# Reading a nanobody interface with UPF0213 protein C7433_102344

The starting design is a 116-residue nanobody that sits with its CDR2 loop along a strand of the target, UPF0213 protein C7433_102344, flanked by CDR1 and CDR3. Every structure and effect described here comes from computer prediction, not measurement.

Target: MSQHWQLYLIKTAAGLLYTGITTDVTRRLAQHECGRGARALRGKGPLALVYACAAGDRAQASRLEYQVKQLPRQRKLQLVAEQPQSLETWLSAVR

Starting binder: QLQLVESGGGLVQAGGSMRLSCAASGSIIPYPMGWHRQAPGKQRELVAAILGGLATYDDSVKGRFTISRDNTKNTVYLQMNSLKVEDTAVYYCARSPSLLGYPDYWGQGTQVTVSS

Predicted complex (target, then binder):
Amino acid sequence: MSQHWQLYLIKTAAGLLYTGITTDVTRRLAQHECGRGARALRGKGPLALVYACAAGDRAQASRLEYQVKQLPRQRKLQLVAEQPQSLETWLSAVR
Amino acid sequence: QLQLVESGGGLVQAGGSMRLSCAASGSIIPYPMGWHRQAPGKQRELVAAILGGLATYDDSVKGRFTISRDNTKNTVYLQMNSLKVEDTAVYYCARSPSLLGYPDYWGQGTQVTVSS
């Protein structure tokens, strides 16, 4: 089963936080940096991967992505600062 | 400025276990942290890396080694189980700008020797 999805946060040069999911964060970051990734990240480099975690299958990863995208910026900064091992546990505590 | 200090190395028999620690004197958040090793006559190689809740491993250590971090203690760990003679190396803690990128800070290293 495809339980290899990862959730990640990227910080742009301007300090904006972008949330995504992928099966390979290293490959995806390289795609973003060369302009083959998300349109929102084009020209926003240098990009820094500031959080990542295992996110299970695609459905679970999509649910986690939605939840993280709904967080206010201050909560996303807290997520990055705390570096939780379990994103699901962390999300349950802050909601 | 950042200082990384490894500890926990030593002599162990094959099949045994050992836990390495890496204490950091400054911020390691939100940077990936990793363990590298250098065996005699070989190049330094990545063993494991961690960022947030994601850990990656070299194929030669998968299932035997576990990287972890305790952000409240500013410390990174490497639990090494089922050790083999070929795991003998100096082990280095490192901070990197990207998960699999080349480190920008290194510790002094700690020797791990696995005897048959």
């Amino acid at each position: 089963m495809s339980q290899h999805w990862q959730l990640y946060l990227i910080k742009t040069a301007a300090g904006l936080l972008y949330t995504g999911i992928t099966t390979d964060v290293t490959r995806r970051l390289a795609q973003h940096e060369c302009g083959r990734g998300a349109r929102a990240l084009r020209g926003k480099g240098p990009l820094a991967l500031v959080y990542a975690c295992a996110a299970g299958d695609r459905a679970q990863a999509s649910r986690l992505e939605y939840q993280v995208k709904q967080l206010p910026r201050q909560r996303k900064l807290q997520l990055v600062a705390e570096q939780p091992q379990s994103l699901e546990t962390w999300l349950s505590a802050v909601r | 400025q950042l200082q990384l200090v490894e500890s926990g190395g030593g002599l162990v028999q094959a099949g045994g276990s050992m836990r390495l620690s890496c204490a950091a004197s400054g911020s390691i958040i939100p940077y990936p942290m990793g363990w590298h090793r250098q065996a005699p006559g070989k190049q330094r190689e990545l063993v494991a890396a961690i960022l947030g809740g994601l850990a990656t491993y070299d194929d030669s250590v998968k299932g035997r080694f576990t990287i972890s971090r305790d952000n409240t203690k500013n410390t990174v760990y490497l639990q090494m189980n089922s050790l083999k003679v070929e795991d003998t190396a100096v082990y280095y803690c490192a901070r990197s700008p990207s998960l699999l990128g080349y480190p920008d800070y290194w510790g002094q290293g700690t020797q791990v020797t696995v005897s048959s």

Numbering is sequential along each chain, with no antibody scheme. The binder's Leu51 to Leu54 lie against target residues 49 to 53. Its Ile29 and Pro30 meet the target around Val80 and Ala81, and its Leu100 touches target Thr26. Each round mutates the template, meaning the best design so far, and only improvements carry forward.

## Round 1: P30I

The binder's Pro30 rests against target Val50 and Val80. Which is predicted to bind more tightly, the P30I variant or the template?

The template, by far. The variant has no reliable placement, which suggests that proline's compact ring shapes CDR1 in a way isoleucine cannot.

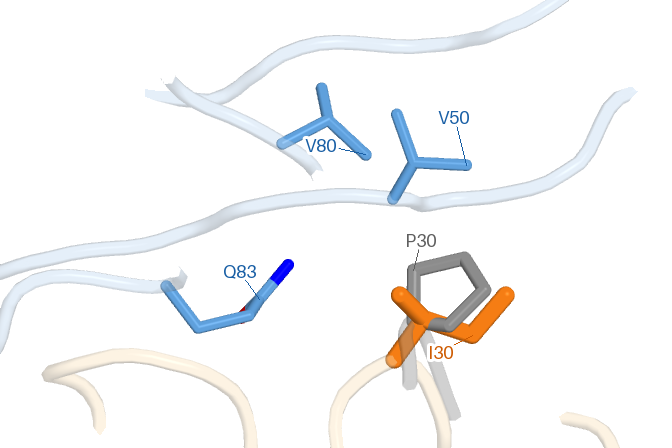
P30I near target Val50, Val80 and Gln83, with the old side chain gray, the new one orange and target residues blue. Here and below, any dashes link polar atoms that lie close in one sampled model; the description keeps to bonds found in a majority of the models.

## Round 2: P30G and L51I

P30G removes that ring, while L51I alters a leucine touching target Leu49, Val50 and Tyr51. Is this variant a weaker or stronger partner?

Weaker, the prediction says. Ile51 keeps the leucine's partners, but Gly30 only grazes the target, and binder Ile29 loses target Gln83. Looser CDR1 packing may be responsible, though neither mutation is tested alone.

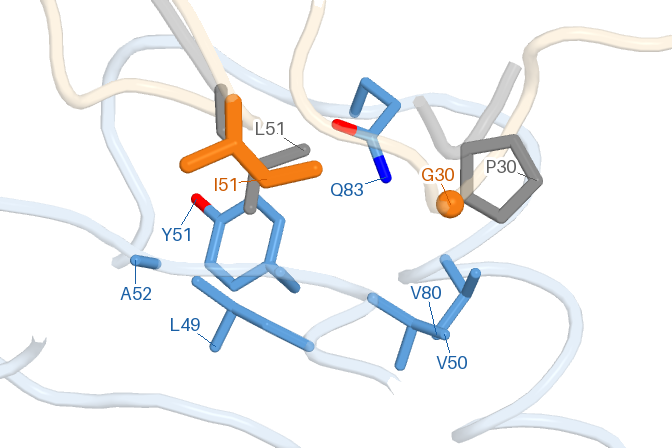
P30G and L51I near target Leu49, Val50, Tyr51 and Val80.

## Round 3: L51V

The binder's Leu51 spans target Leu49, Val50 and Tyr51. What does L51V do to binding?

It weakens predicted binding. Val51 retains only target Tyr51, probably because it is too short to cover this hydrophobic patch.

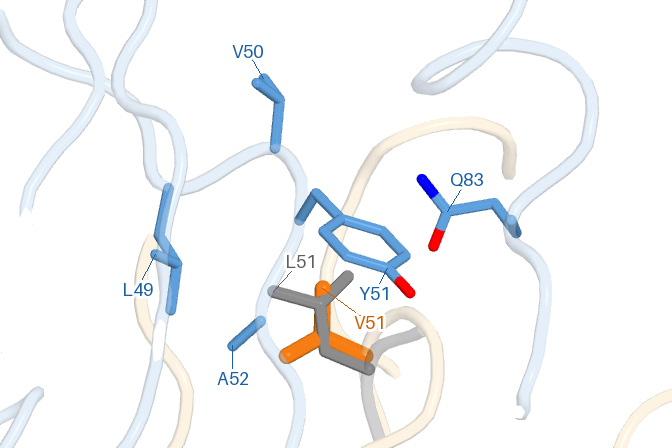
L51V beside target Leu49, Val50 and Tyr51.

## Round 4: L54K

The binder's Leu54 contacts target Gln6, Ala52 and Cys53, and shares a backbone hydrogen bond with that alanine. How does the L54K variant bind compared with the template?

It is predicted to bind far more weakly. No dependable pose emerges; lysine's charge may be costly where leucine lies snugly against the strand.

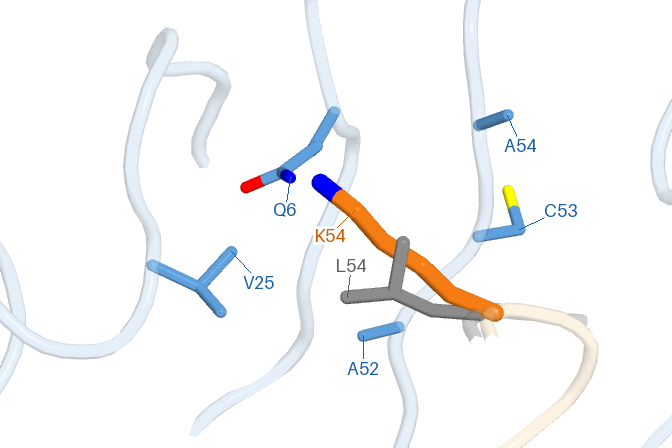
L54K, overlaid on the template's pose, near target Gln6, Ala52 and Cys53.

## Round 5: G52E and L100R

The binder's Gly52 backbone hydrogen-bonds to target Gln83, and its Leu100 touches target Thr26. Do G52E and L100R together raise binding?

They don't; predicted binding falls sharply. The binder's position becomes uncertain, and this round alone cannot assign blame to either mutation.

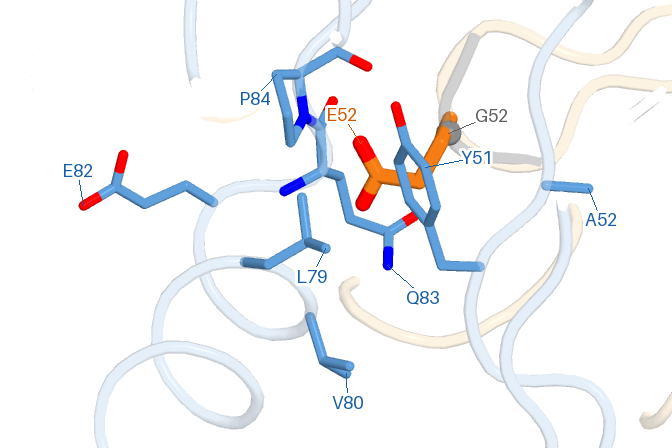
G52E, overlaid on the template's pose, near target Tyr51, Val80 and Gln83.

## Round 6: G52L

G52L gives an uncharged side chain to the glycine bonded to target Gln83. Is this variant predicted to bind more strongly?

No, far more weakly, and without a trustworthy pose. The site probably needs glycine's small size or unusual backbone freedom.

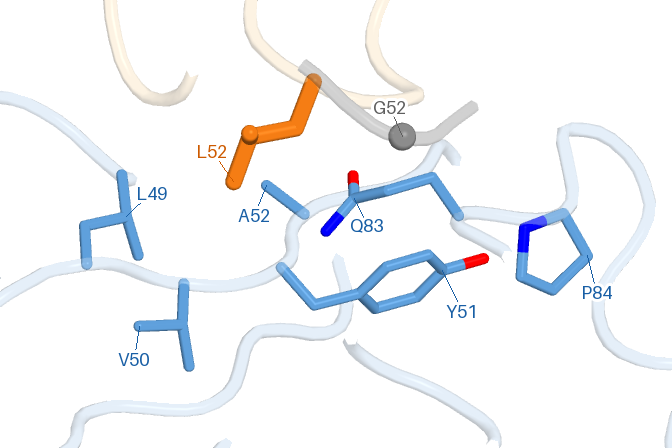
G52L near target Tyr51, Ala52 and Gln83.

## Round 7: L51F

L51F replaces the leucine on target Leu49, Val50 and Tyr51 with an aromatic residue. Which should bind more tightly, variant or template?

Neither; the predictions look equivalent, so Leu51 stays. Phe51 keeps those contacts and adds target Ala52. However, binder Pro30 loses target Val80, and binder Leu54 loses target Gln6 and its backbone bond to Ala52. Gains and losses plausibly cancel.

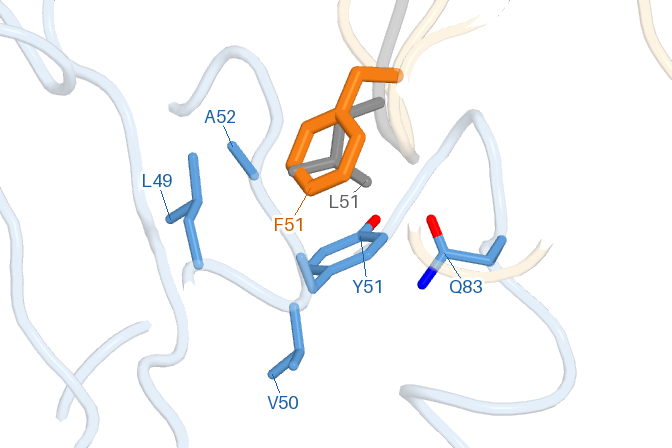
L51F beside target Leu49, Val50, Tyr51 and Ala52.

## Round 8: I29Y

The binder's Ile29 nestles against target Ala81 and Gln83. Is the I29Y variant a weaker or stronger partner?

Much weaker, as modelled. Tyr29 merely brushes those residues, and binder Pro30 loses target Val50. The ring may be too bulky to let CDR1 settle.

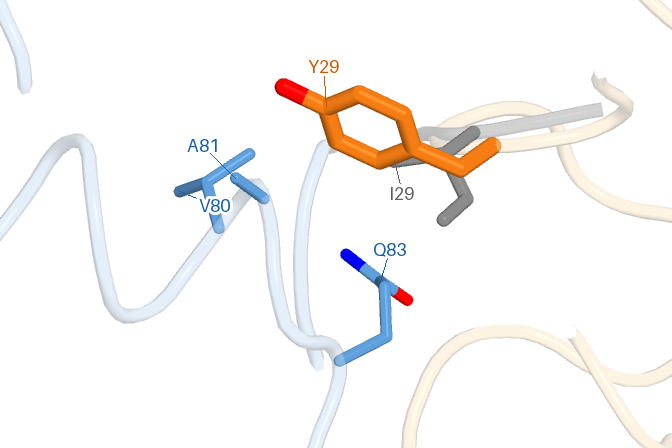
I29Y near target Val80, Ala81 and Gln83.

## Round 9: I29E and G53K

The binder's Ile29 touches target Ala81 and Gln83, while its Gly53 pairs backbones with target Ala52. What do I29E and G53K do to binding?

They greatly weaken predicted binding. With no credible pose, contacts cannot show whether either new charge or the loss of glycine is responsible.

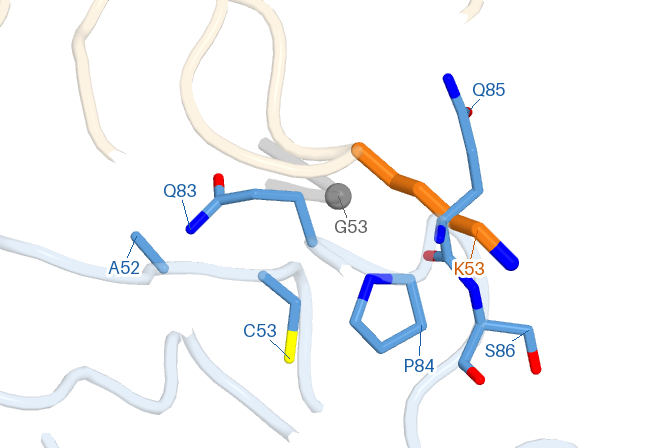
G53K, overlaid on the template's pose, near target Ala52, Cys53 and Pro84.

## Round 10: G53S

G53S adds just a small side chain to the glycine paired with target Ala52. How does this variant compare with the template?

Its computed binding is far weaker, and its placement is unreliable. If even serine is poorly tolerated, the backbone pairing likely depends on glycine.

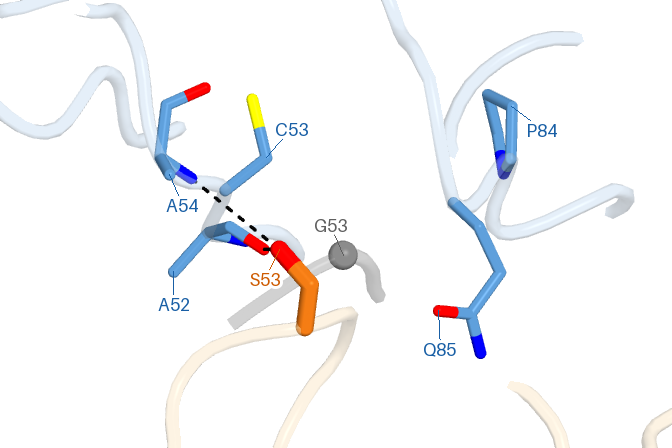
G53S near target Ala52, Cys53 and Ala54.

## Round 11: P30L and L99F

The binder's Pro30 sits on target Val50 and Val80, and its Leu99 skims target Val25 and Leu49. Do P30L and L99F raise binding?

They don't; expected binding drops steeply. Leu30 meets target Ala81 instead, and Phe99 presses on target Leu49. Binder Arg69 gains a backbone hydrogen bond to target Gln85, but binder Leu51 loses target Tyr51. Losing proline is a plausible cause, given earlier rounds, but is not isolated here.

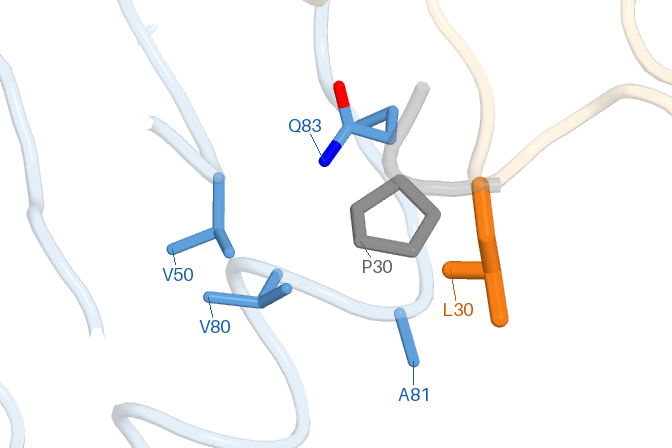
P30L near target Val50, Val80 and Ala81.

## Round 12: L100R

L100R alone replaces the leucine touching target Thr26. Is this variant predicted to bind more strongly?

No, it appears comparable, and the template stands. Arg100 still contacts target Thr26, perhaps through its hydrocarbon stem. This points to G52E as the problem in round 5.

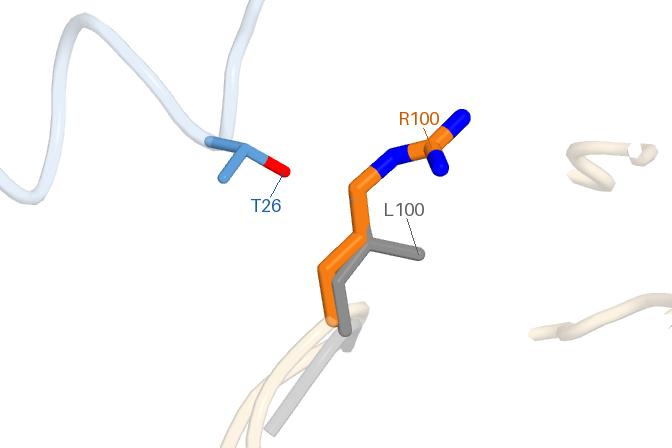
L100R beside target Thr26.

## Round 13: L54N

L54N puts a neutral, polar residue where leucine meets target Gln6, Ala52 and Cys53. Which is expected to bind more tightly, variant or template?

The template, by a wide margin. Like lysine, asparagine leaves the pose unresolved, suggesting that this position needs a hydrophobic side chain.

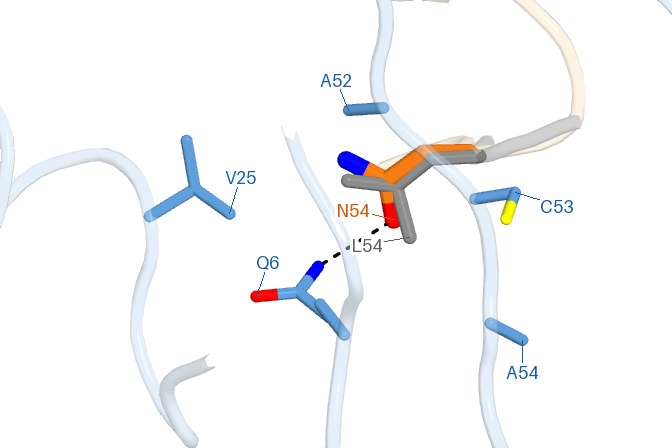
L54N near target Gln6, Ala52 and Cys53.

## Round 14: L99G

The binder's Leu99 makes only glancing contact with target Val25 and Leu49. Is the L99G variant a weaker or stronger partner?

Stronger, by prediction, and it becomes the template. Gly99 hardly touches target Leu29 and Leu49, but binder Ser98 gains a backbone hydrogen bond with that Leu49. Glycine may free CDR3 to approach the strand.

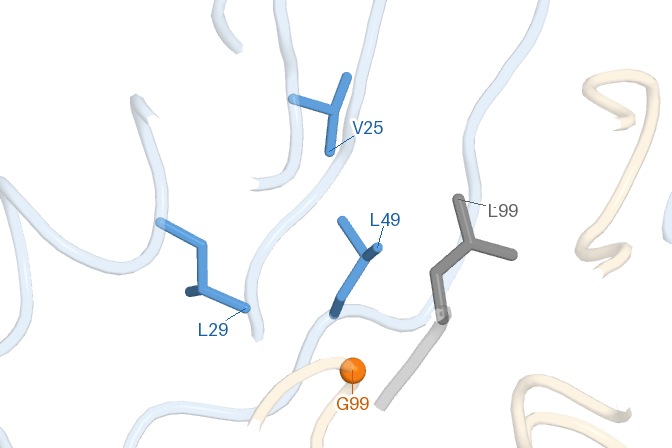
L99G near target Val25, Leu29 and Leu49.

## Round 15: P97T and G101L

The binder's Pro97 grazes target Ala48, and its Gly101 has no consistent partner. What do P97T and G101L do to binding?

They strengthen predicted binding, and both join L99G in the template. Thr97 takes over Ser98's backbone bond to target Leu49, Leu101 rests on target Thr26, and binder Gly53 gains a backbone bond to target Ala54. Replacing proline frees a backbone NH and leucine adds packing surface, so either could contribute.

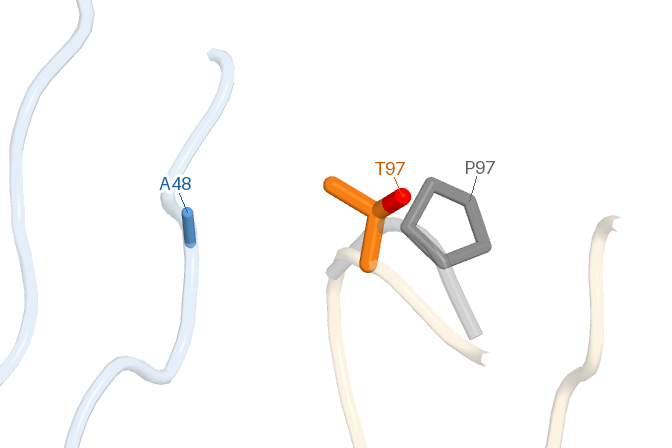
P97T beside target Ala48.

## Round 16: S98Y

The binder's Ser98 now only brushes target Leu29, Glu33, Leu47 and Leu49. How does the S98Y variant bind compared with the template?

About equally, as modelled, so serine stays. Tyr98 lies against target Pro46 and Ala48, showing that added contact need not improve a design.

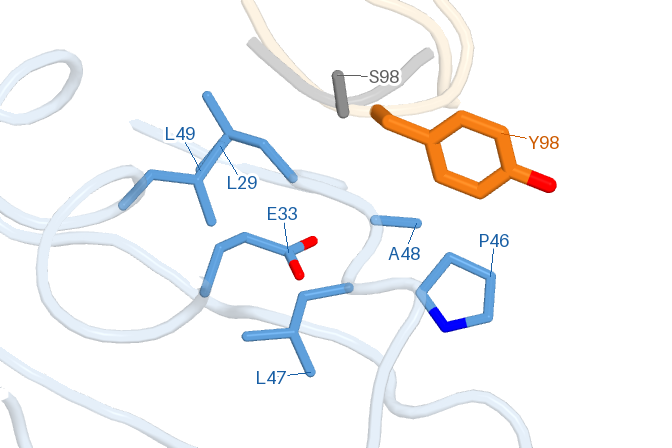
S98Y near target Pro46, Ala48 and Leu49.

## Round 17: P103F

The binder's Pro103 makes no lasting contact with the target. Does P103F raise binding?

It does in the prediction, and the mutation is kept. Phe103 has no steady partner either, but binder Ser98 regains its backbone bond to target Leu49, while binder Gly53 loses its bond to target Ala54. The benefit is presumably indirect, through CDR3's shape.

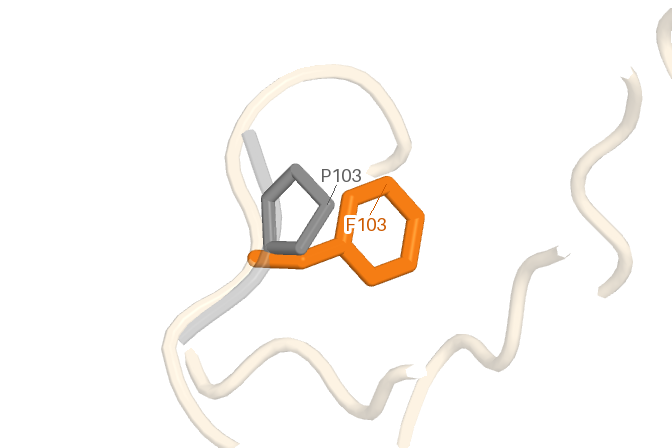
P103F, with no target residue close enough to draw.

## Round 18: L101W

The binder's Leu101 leans on target Thr26. Is the L101W variant predicted to bind more strongly?

No, much more weakly. Trp101 both touches and hydrogen-bonds to that threonine, but binder Leu100 moves from target Leu49 to Leu29 and Glu33. The large ring seems to push its neighbor off a more valuable contact.

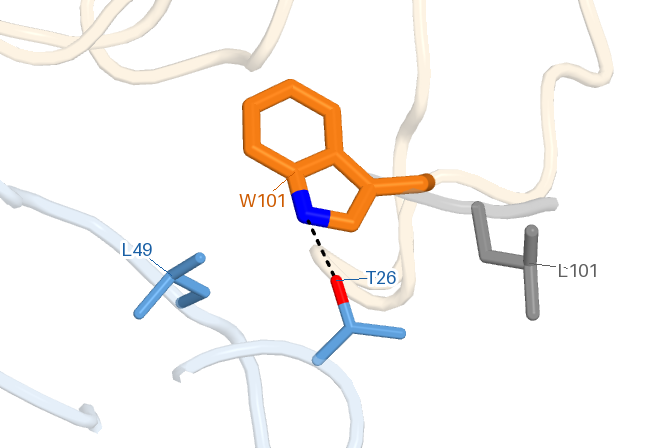
L101W near target Thr26 and Leu49.

## Round 19: L100I

In this template, binder Leu100 rests on target Leu49. Which should bind more tightly, the L100I variant or the template?

The template, by a large predicted margin. Ile100 meets target Leu29 instead, and binder Ser98 loses its backbone bond to target Leu49. Branching next to the backbone may distort the loop. Arginine, tolerated on an earlier template, lacks that branch.

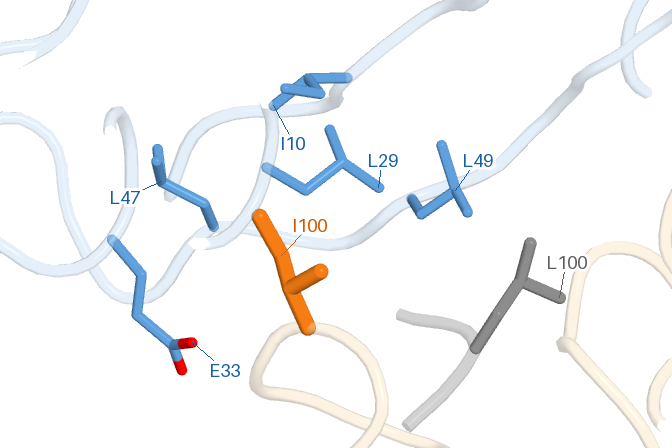
L100I, with the old binder overlaid on the new pose, near target Leu29, Glu33 and Leu49.

## What this target wants

The best design carries P97T, L99G, G101L and P103F. It has a confidently modelled interface and is predicted to bind far better than the start.

Final binder: QLQLVESGGGLVQAGGSMRLSCAASGSIIPYPMGWHRQAPGKQRELVAAILGGLATYDDSVKGRFTISRDNTKNTVYLQMNSLKVEDTAVYYCARSTSGLLYFDYWGQGTQVTVSS

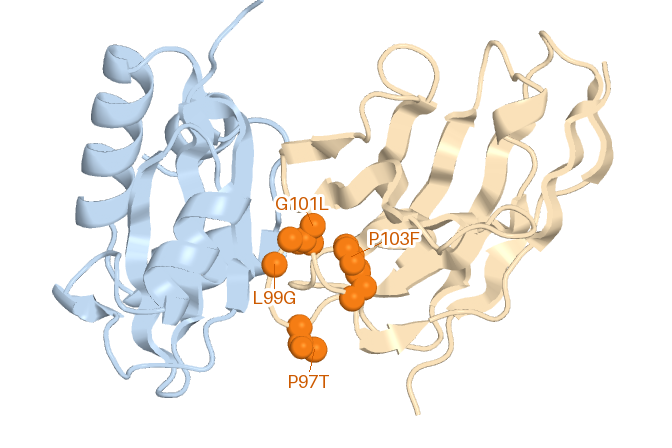
The final complex, with the target pale blue, the binder pale orange and side chains that differ from the start as orange spheres.

The predictions favor a binder that grips the target's strand from Leu49 to Cys53 through backbone hydrogen bonds and hydrophobic packing. In CDR2, that means glycines at 52 and 53, leucine or phenylalanine at 51, and leucine at 54. In CDR1, Ile29 and Pro30 suit the target surface around Val80 and Ala81. In CDR3, they favor Gly99, Phe103 and the Thr97 and Leu101 pair, in a loop where Ser98 and Leu100 hold target Leu49 and Leu101 covers target Thr26.

They disfavor side chains at binder positions 52 and 53, polar residues at 54, a shorter residue at 51, replacement of Pro30, bulky rings at 29 or 101, and isoleucine at 100.